Researcher: The binder covers a mostly helical surface of bacterial 7,8-dihydroneopterin aldolase, where hydrophobic side chains lie among charged ones.

The target sequence is: MPGLLSVELNGLHFYAHHGLYAEEKKTGNEFEINLSVSYEPVSGTITDISDTVNYAKLYALLKTEMAKPRHLLETFAMEVVEMIHVSYPQAKKIDISITKLHVPIAKFIGTATVSYSREF

The starting nanobody is: QLQLVESGGGLVQAGGSMRLSCAASGSSLSKHMGWHRQAPGKQRELVAAIGDRSTLYDDSVKGRFTISRDNTKNTVYLQMNSLKVEDTAVYYCARPSSTKRTGLYWGQGTQVTVSS

Modelled complex:
């Protein structure tokens, strides 16, 4: 059985303007992202960066996608996974979570997270 | 049945320009579309991807290639300028499945050969 390599970006913090309400879209909020992409190595031990799913490119993709406000975090998560999949067709599994760190609900203490997982 | 057909490839001299087309039939374009290439003896690699309001380019083509779409023609384009010999490859269009866990749909590819 072939092994799976996983590349993960954990605890990424972004300031972004996702949300349904005008004030969320104008003032923004802090978000935390966790991303995992799993793939089978093409052969043997990988020694060339071109044979990897490059975490620096995944970070650049996340940065670009976070700059485009969505009304729903679900939309963000699902669109990011689809963009990663079309970009890295070798991906066997993609897991993403996005957490709103300051939930604008009266008396709410804690965070809210949307997670999305796809296998290919 | 969904089909993706690439066209516009051929022979071009280094420094030249070429535009590739990927026409979809049987379904509309997906929100996210991609161009990949495979040079002889190499793995298929990302060239560019396009989303709703975003594009992504491999570093080797950034500034020279532009991905675009025309939904009225159900077609995705790749404009390639300042071509180099290392751009020689078969170029493939990719579309994610919209309804099932079937992965990606790929075209058959179009050959681009850049001569010095």
């Amino acid at each position: 059985m072939p092994g799976l390599l996983s590349v993960e970006l954990n605890g990424l913090h972004f300031y972004a303007h996702h949300g349904l309400y005008a004030e969320e879209k104008k003032t923004g909020n802090e978000f935390e992202i966790n991303l995992s992409v799993s793939y089978e190595p093409v052969s043997g031990t990988i020694t060339d960066i071109s044979d990897t799913v490059n975490y620096a490119k995944l970070y650049a993709l996340l940065k670009t996608e976070m700059a485009k406000p969505r009304h729903l975090l679900e939309t963000f998560a699902m669109e990011v996974v689809e963009m990663i999949h079309v970009s890295y067709p070798q991906a066997k599994k993609i897991d993403i979570s996005i957490t709103k760190l300051h939930v604008p609900i009266a008396k709410f203490i804690g965070t809210a997270t949307v997670s999305y997982s796809r296998e290919f | 049945q969904l089909q993706l057909v690439e066209s516009g490839g051929g022979l071009v001299q280094a420094g030249g320009s070429m535009r590739l087309s990927c026409a979809a039939s049987g379904s509309s374009l997906s929100k996210h579309m991609g161009w990949h290439r495979q040079a002889p003896g190499k793995q298929r690699e990302l060239v560019a991807a396009i989303g709703d309001r975003s594009t992504l380019y491999d570093d080797s083509v950034k500034g020279r290639f532009t991905i675009s779409r025309d939904n009225t023609k159900n077609t995705v384009y790749l404009q390639m300028n300042s071509l180099k010999v290392e751009d020689t490859a078969v170029y493939y269009c990719a579309r994610p499945s919209s309804t099932k866990r079937t992965g990606l749909y790929w075209g058959q590819g179009t050959q681009v050969t850049v001569s010095s």

How do they meet?

Modeller: The binder's CDR1 sits over target E79, E82 and M83, and CDR2 reaches target E65 and K68. CDR3 and the framework cover target H85 to P89. Numbering is sequential along each chain, with no antibody scheme. All structures here are modelled, and every effect on binding is computed from them rather than measured.

Researcher: Call the best binder so far the parent. The first mutant swaps R to T at position 53 in CDR2 and L to F at 104 in CDR3. R53 lies against target K68 and hydrogen-bonds to it through the backbone, while L104 rests on target H85, V86 and P89. What happens?

Modeller: Predicted affinity is far lower, and no reliable binding pose emerges. Threonine may lack the reach, or phenylalanine may fit poorly, but the effects cannot be separated.

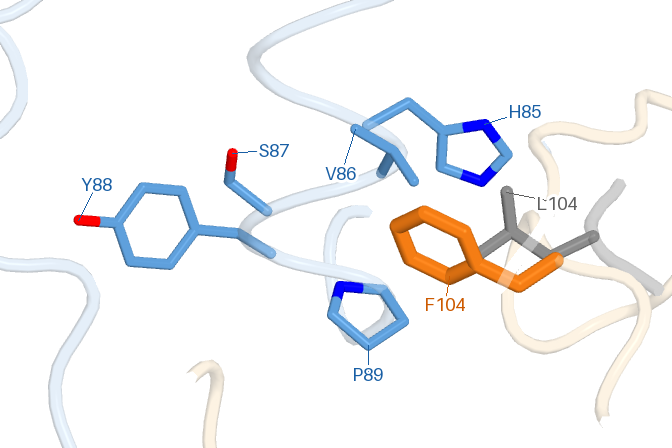
L to F at 104 is overlaid near target H85, V86, S87, Y88 and P89, with the old side chain gray, the new orange and the target blue. Only one of the repeated predictions is pictured each time, with dashes for its possible hydrogen bonds; the discussion ignores those that don't recur across predictions.

Researcher: What about T to E at 55 in CDR2, with R to G at 101 and T to E at 102 in CDR3? T55 grazes target M83, and the others have no stable partner.

Modeller: This mutant outperforms in silico and becomes the parent. E55 brushes target T64, G101 brushes target E119 and F120, and E102 stays free. Binder R53 gains a salt bridge to target E79 and contact with R70, and binder L56 meets target L61. Binder K31 loses its salt bridge to target E79, binder H32 its hydrogen bond to target E82, and binder Q43 its contact with target V42. The benefit may come indirectly, through this resettling.

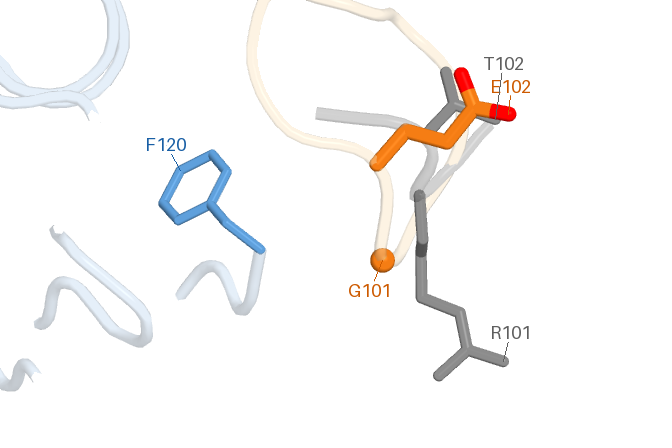
R to G at 101 and T to E at 102 are overlaid beside target F120.

Researcher: Take H to N at 32 in CDR1, with G to E at 103 and L to I at 104 in CDR3. H32 lies against target E79, E82 and M83 and hydrogen-bonds to the E79 backbone. G103 skims target H85, and L104 covers target H85, V86 and P89.

Modeller: Computed binding goes down sharply. N32 hydrogen-bonds to target E82 but leaves E79, I104 keeps only target P89, and E103 finds no partner. Binder H36 also loses target S87, and binder R53 loses target R70. Thinner packing across the site is a plausible cause.

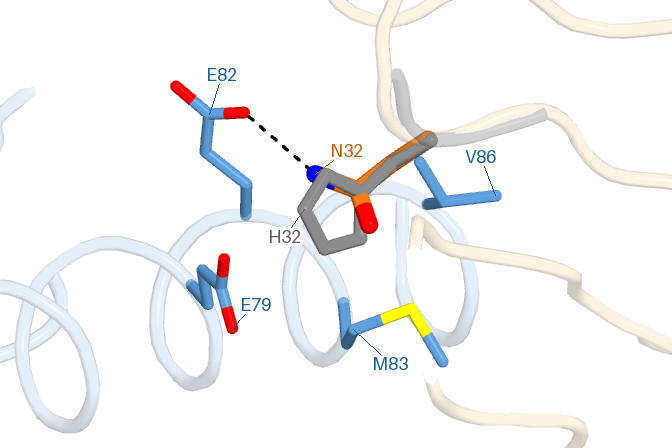
H to N at 32 appears with target E79, E82, M83 and V86.

Researcher: And D to N at 52 and S to K at 54 in CDR2, plus P to L at 96 in CDR3? D52 sits near the like-charged target E79, S54 hydrogen-bonds to target E65, and P96 rests on target V86.

Modeller: The combination is expected to hurt greatly, and its placement is uncertain. Losing serine's hydrogen bond or proline's rigidity might outweigh any relief of charge repulsion.

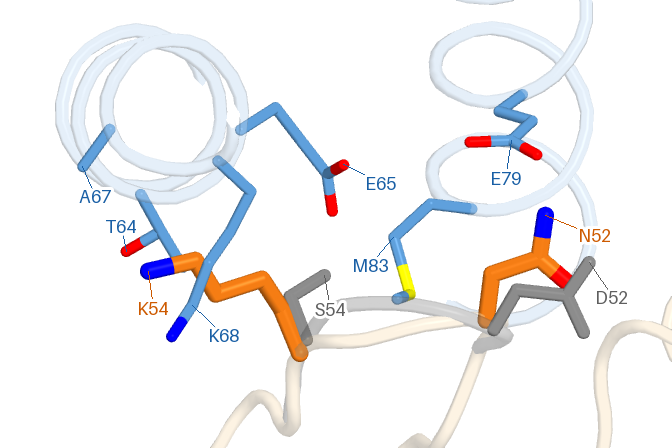
S to K at 54 and D to N at 52 are overlaid near target T64, E65, A67, K68, E79 and M83.

Researcher: How about L to I at 29 in CDR1 and E back to T at 55? L29 has no lasting contact, and E55 only grazes target T64.

Modeller: Predicted affinity is about the same, so the parent stays. The contacts are unchanged too, which suggests that glutamate at 55 contributes little.

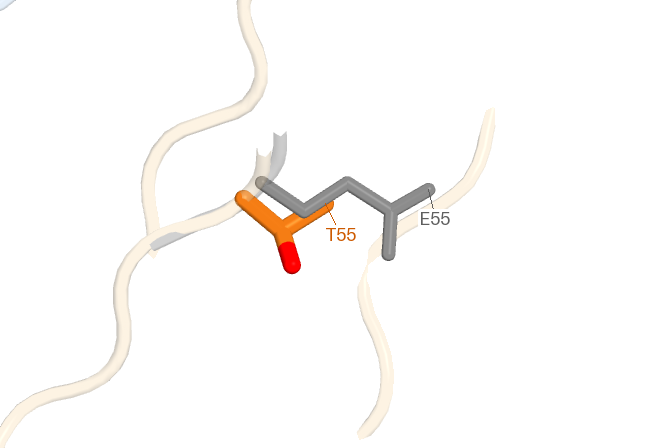
E to T at 55 is shown, with no target residue close enough to draw.

Researcher: Consider H to W at 32 and G to D at 34 in CDR1, with S to G at 54. H32 touches target E79, E82 and M83, G34 skims target V86, and S54 bonds to target E65.

Modeller: That mutant is far inferior by the score, with no dependable pose. Tryptophan may crowd the helix, aspartate puts a charge beside a hydrophobic valine, and glycine lacks serine's hydroxyl. Any of these could matter.

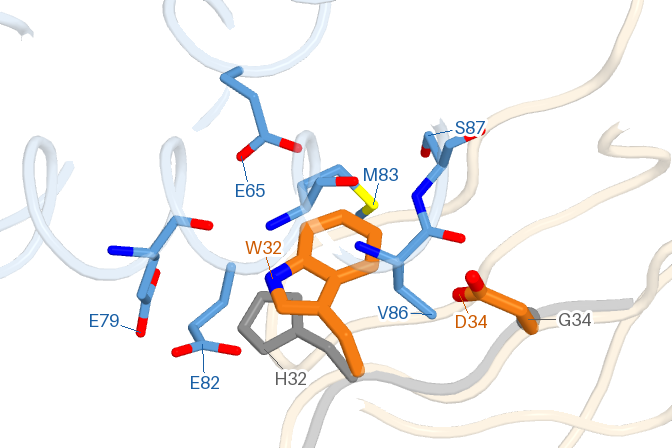
H to W at 32 and G to D at 34 are overlaid near target E65, E79, E82, M83, V86 and S87.

Researcher: What of M to W at 33 in CDR1 and A to K at 94 in CDR3? Both old residues just reach target V86.

Modeller: Computed binding holds roughly level, and the parent is kept. W33 still only grazes target V86, while K94 meets target P89. Binder D52 settles against target E79, and binder L56 against target T64 and M83, but binder L104 loses its packing. The gains and losses may cancel.

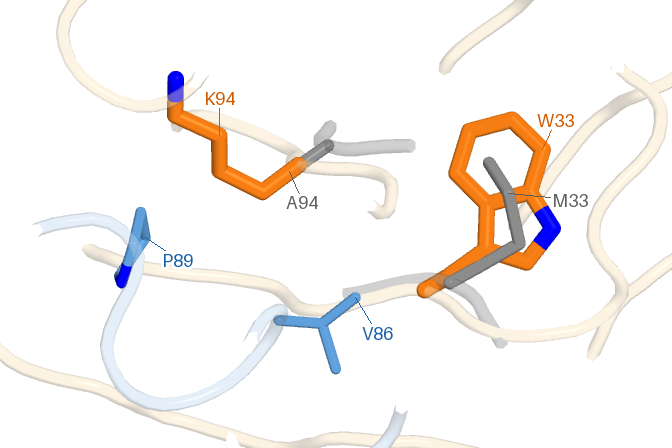
A to K at 94 and M to W at 33 appear with target V86 and P89.

Researcher: Suppose we swap A to W at 49 in CDR2 and S to T at 97 in CDR3. A49 lightly touches target M83, V86 and S87, and S97 brushes target H85 and R118.

Modeller: It underperforms badly in silico. W49 presses on target V86, but T97 has no stable contact, binder H32 loses target M83, and framework H36 loses target S87 and P89. The large ring may prop the surfaces apart.

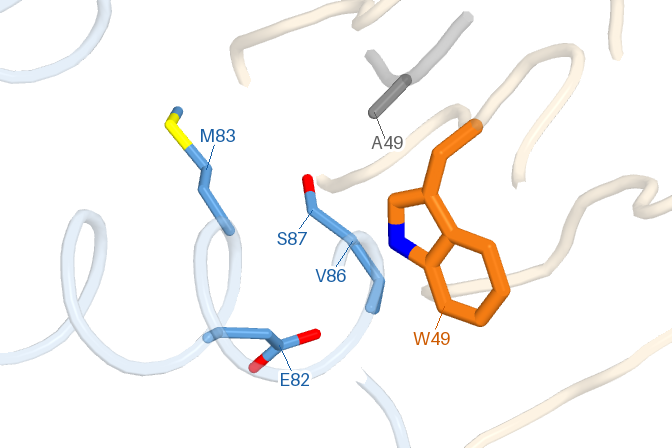
A to W at 49 is drawn with target E82, M83, V86 and S87.

Researcher: And D to P at 52 with E to T at 55? D52 is the acid beside target E79, and E55 skims target T64.

Modeller: Predicted affinity is much higher, and both swaps pass into the new parent. P52 nestles against target E79, T55 still skims target T64, and binder L56 adds target T64 and M83. Since T55 also appears in a neutral mutant, proline is the likelier contributor. It removes a repelling charge and may stiffen the loop. Asparagine removes that charge too, but its companion swaps obscure its effect.

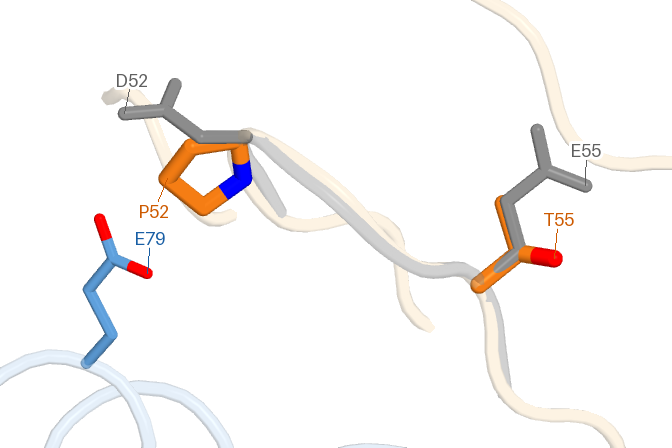
D to P at 52 and E to T at 55 appear with target E79.

Researcher: What about P to I at 96 and G to L at 101? P96 sits on target V86, and G101 grazes target F120.

Modeller: Computed binding drops steeply, and the binder cannot be placed with confidence. Proline and glycine both have unusual backbone preferences, so replacing them may reshape CDR3.

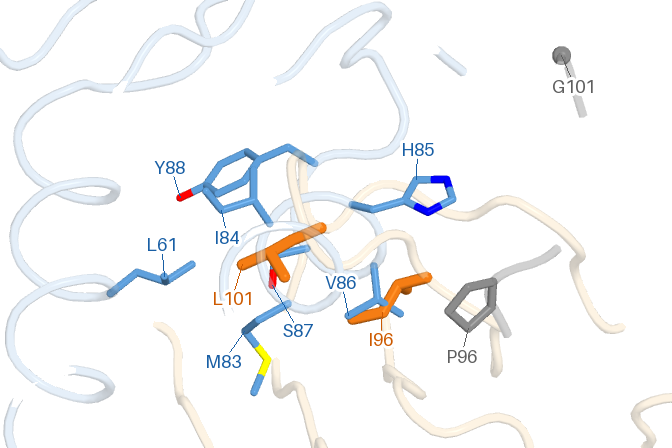
P to I at 96 and G to L at 101 are overlaid near target L61, M83, I84, H85, V86, S87 and Y88.

Researcher: Take G to L at 34 and T to M at 55. The old residues only brush target V86 and T64, respectively.

Modeller: These are expected to hurt severely, and no convincing pose appears. Mutants with aspartate or leucine at 34 all fare poorly, so space there may be tight, though neither swap comes alone.

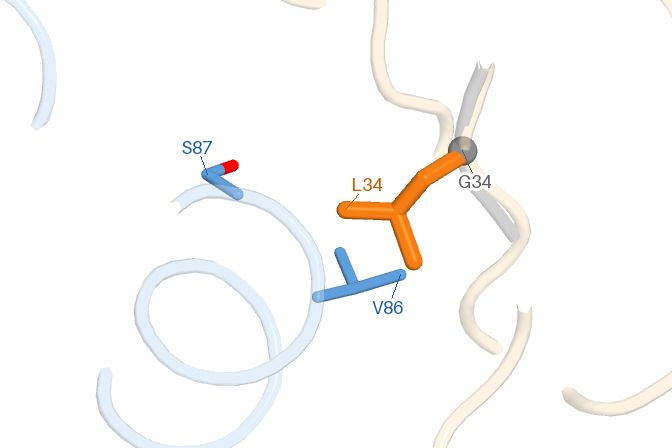
G to L at 34 is overlaid beside target V86 and S87.

Researcher: How do R to D at 53 and P to L at 96 fare? R53 forms a salt bridge with target E79 and lies along K68 and the like-charged R70. P96 contacts target V86.

Modeller: Predicted affinity is much lower. D53 keeps only target K68, and binder L56 loses target T64 and M83. L96 spreads over target E82, H85 and V86, and binder H32 gains a hydrogen bond to target E82. Those additions may be too little to offset the lost salt bridge and CDR2 packing.

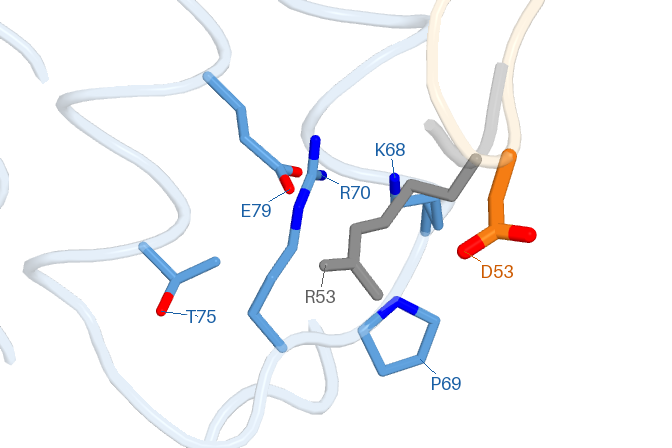
R to D at 53 is shown with target K68, P69, R70, T75 and E79.

Researcher: And H to S at 32 with S to E at 97? H32 spans target E79, E82 and M83, while S97 just reaches target H85 and R118.

Modeller: The mutant is inferior by the score. S32 hydrogen-bonds to target E82 and touches V86, but gives up E79 and M83. E97 has no steady partner, and binder L56 loses target T64. Serine is perhaps too small to fill histidine's place.

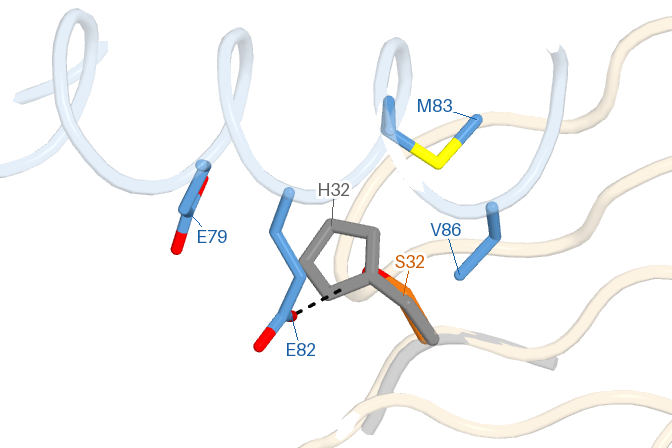
H to S at 32 appears with target E79, E82, M83 and V86.

Researcher: Within CDR2, consider G to T at 51, R to D at 53 and D to E at 58. G51 grazes target M83, while R53 and D58 form salt bridges with target E79 and K57, respectively.

Modeller: Computed binding goes far down, leaving no trustworthy pose. Aspartate at 53 could repel target E79, consistent with the other mutant carrying it, although added bulk at 51 or 58 may contribute.

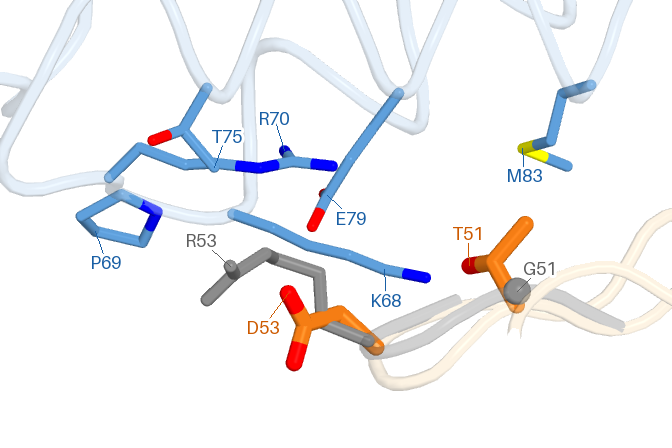
R to D at 53 and G to T at 51 are drawn with target K68, P69, R70, T75, E79 and M83.

Researcher: What of G to D at 34, L to I at 56 in CDR2 and E to Y at 102? G34 skims target V86, L56 lies across target L61, T64 and M83, and E102 now brushes target H85.

Modeller: It underperforms by a wide margin in silico, and its pose is unresolved. Aspartate may again be unwelcome beside valine, and isoleucine's branching may not suit the leucine site.

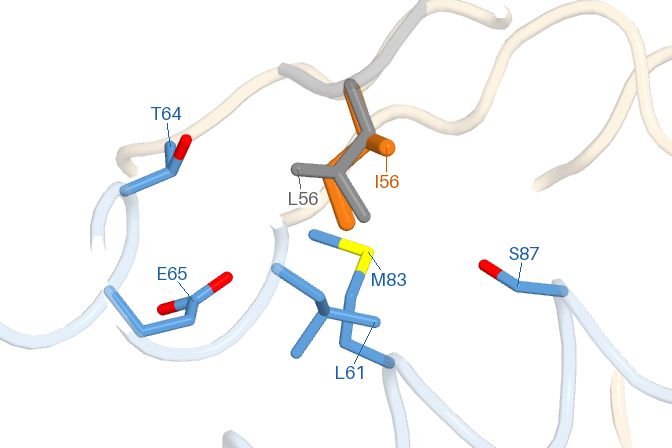
L to I at 56 is overlaid near target L61, T64, E65, M83 and S87.

Researcher: Suppose we swap M to S at 33 and A to M at 94, where both old residues lightly touch target V86.

Modeller: The score is essentially unchanged, so the parent remains. S33 still grazes target V86, and M94 leans on it as binder L104 lets go of it. One hydrophobic contact may simply replace another.

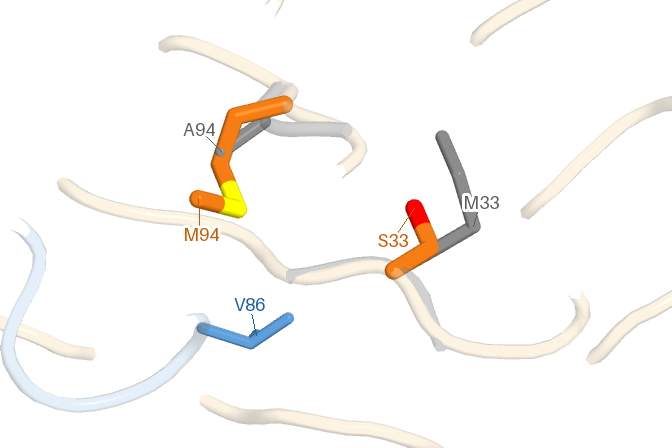
A to M at 94 and M to S at 33 appear with target V86.

Researcher: And H to R at 32 with M to T at 33? H32 holds the backbone of target E79 and touches E82 and M83, while M33 skims target V86.

Modeller: Predicted affinity is far lower. R32 makes a salt bridge with target E82 but loses E79 and M83, and binder L56 slips off target T64 and M83. T33 still skims target V86. Since other swaps at 33 appear tolerated, arginine is the likelier cause: matching the charge seems not to replace histidine's fit.

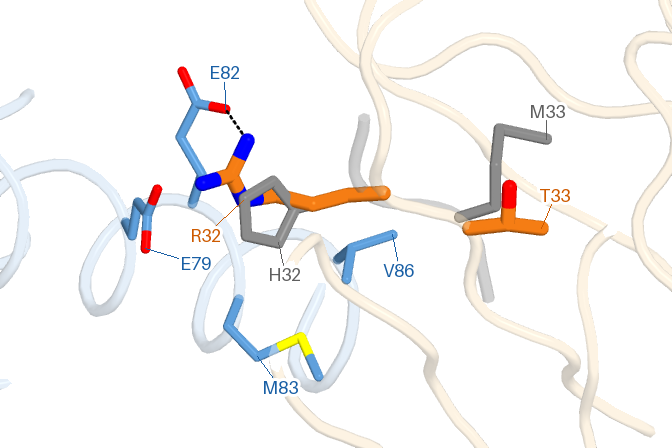
H to R at 32 and M to T at 33 are shown with target E79, E82, M83 and V86.

Researcher: Which design comes out best overall?

Modeller: The parent carrying D to P at 52, R to G at 101 and T to E at 102, with 55 back at threonine. Its predicted affinity is far higher than the start's, and its interface is modelled with confidence.

Its sequence is: QLQLVESGGGLVQAGGSMRLSCAASGSSLSKHMGWHRQAPGKQRELVAAIGPRSTLYDDSVKGRFTISRDNTKNTVYLQMNSLKVEDTAVYYCARPSSTKGEGLYWGQGTQVTVSS

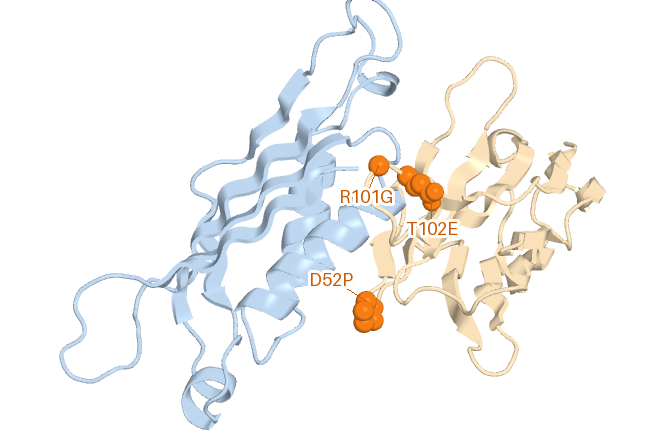
The whole final complex shows the target in pale blue and the binder in pale orange, with side chains that differ from the start as orange spheres.

Researcher: So what does this target want from a binder?

Modeller: Around target E79, the predictions favor histidine at binder position 32 to bond with its backbone, proline at 52 to lie against it, and arginine at 53 to pair with its charge. Nearby, the best design has a small hydroxyl at 54 for target E65, an acid at 58 for target K57, and leucine at 56 across target L61, T64 and M83.

The target stretch from H85 to P89 is covered by rings and hydrophobic side chains: binder P96 and L104, and framework H36, L46 and W106, with H36 also bonding to the backbone of target V86. Binder positions 29, 33, 55 and 94 appear more forgiving.

The predictions favor avoiding acids at 52 and 53, bulk at 34 and 49, and replacements for binder H32 or P96. Because the swaps come in groups, each of these preferences is an inference.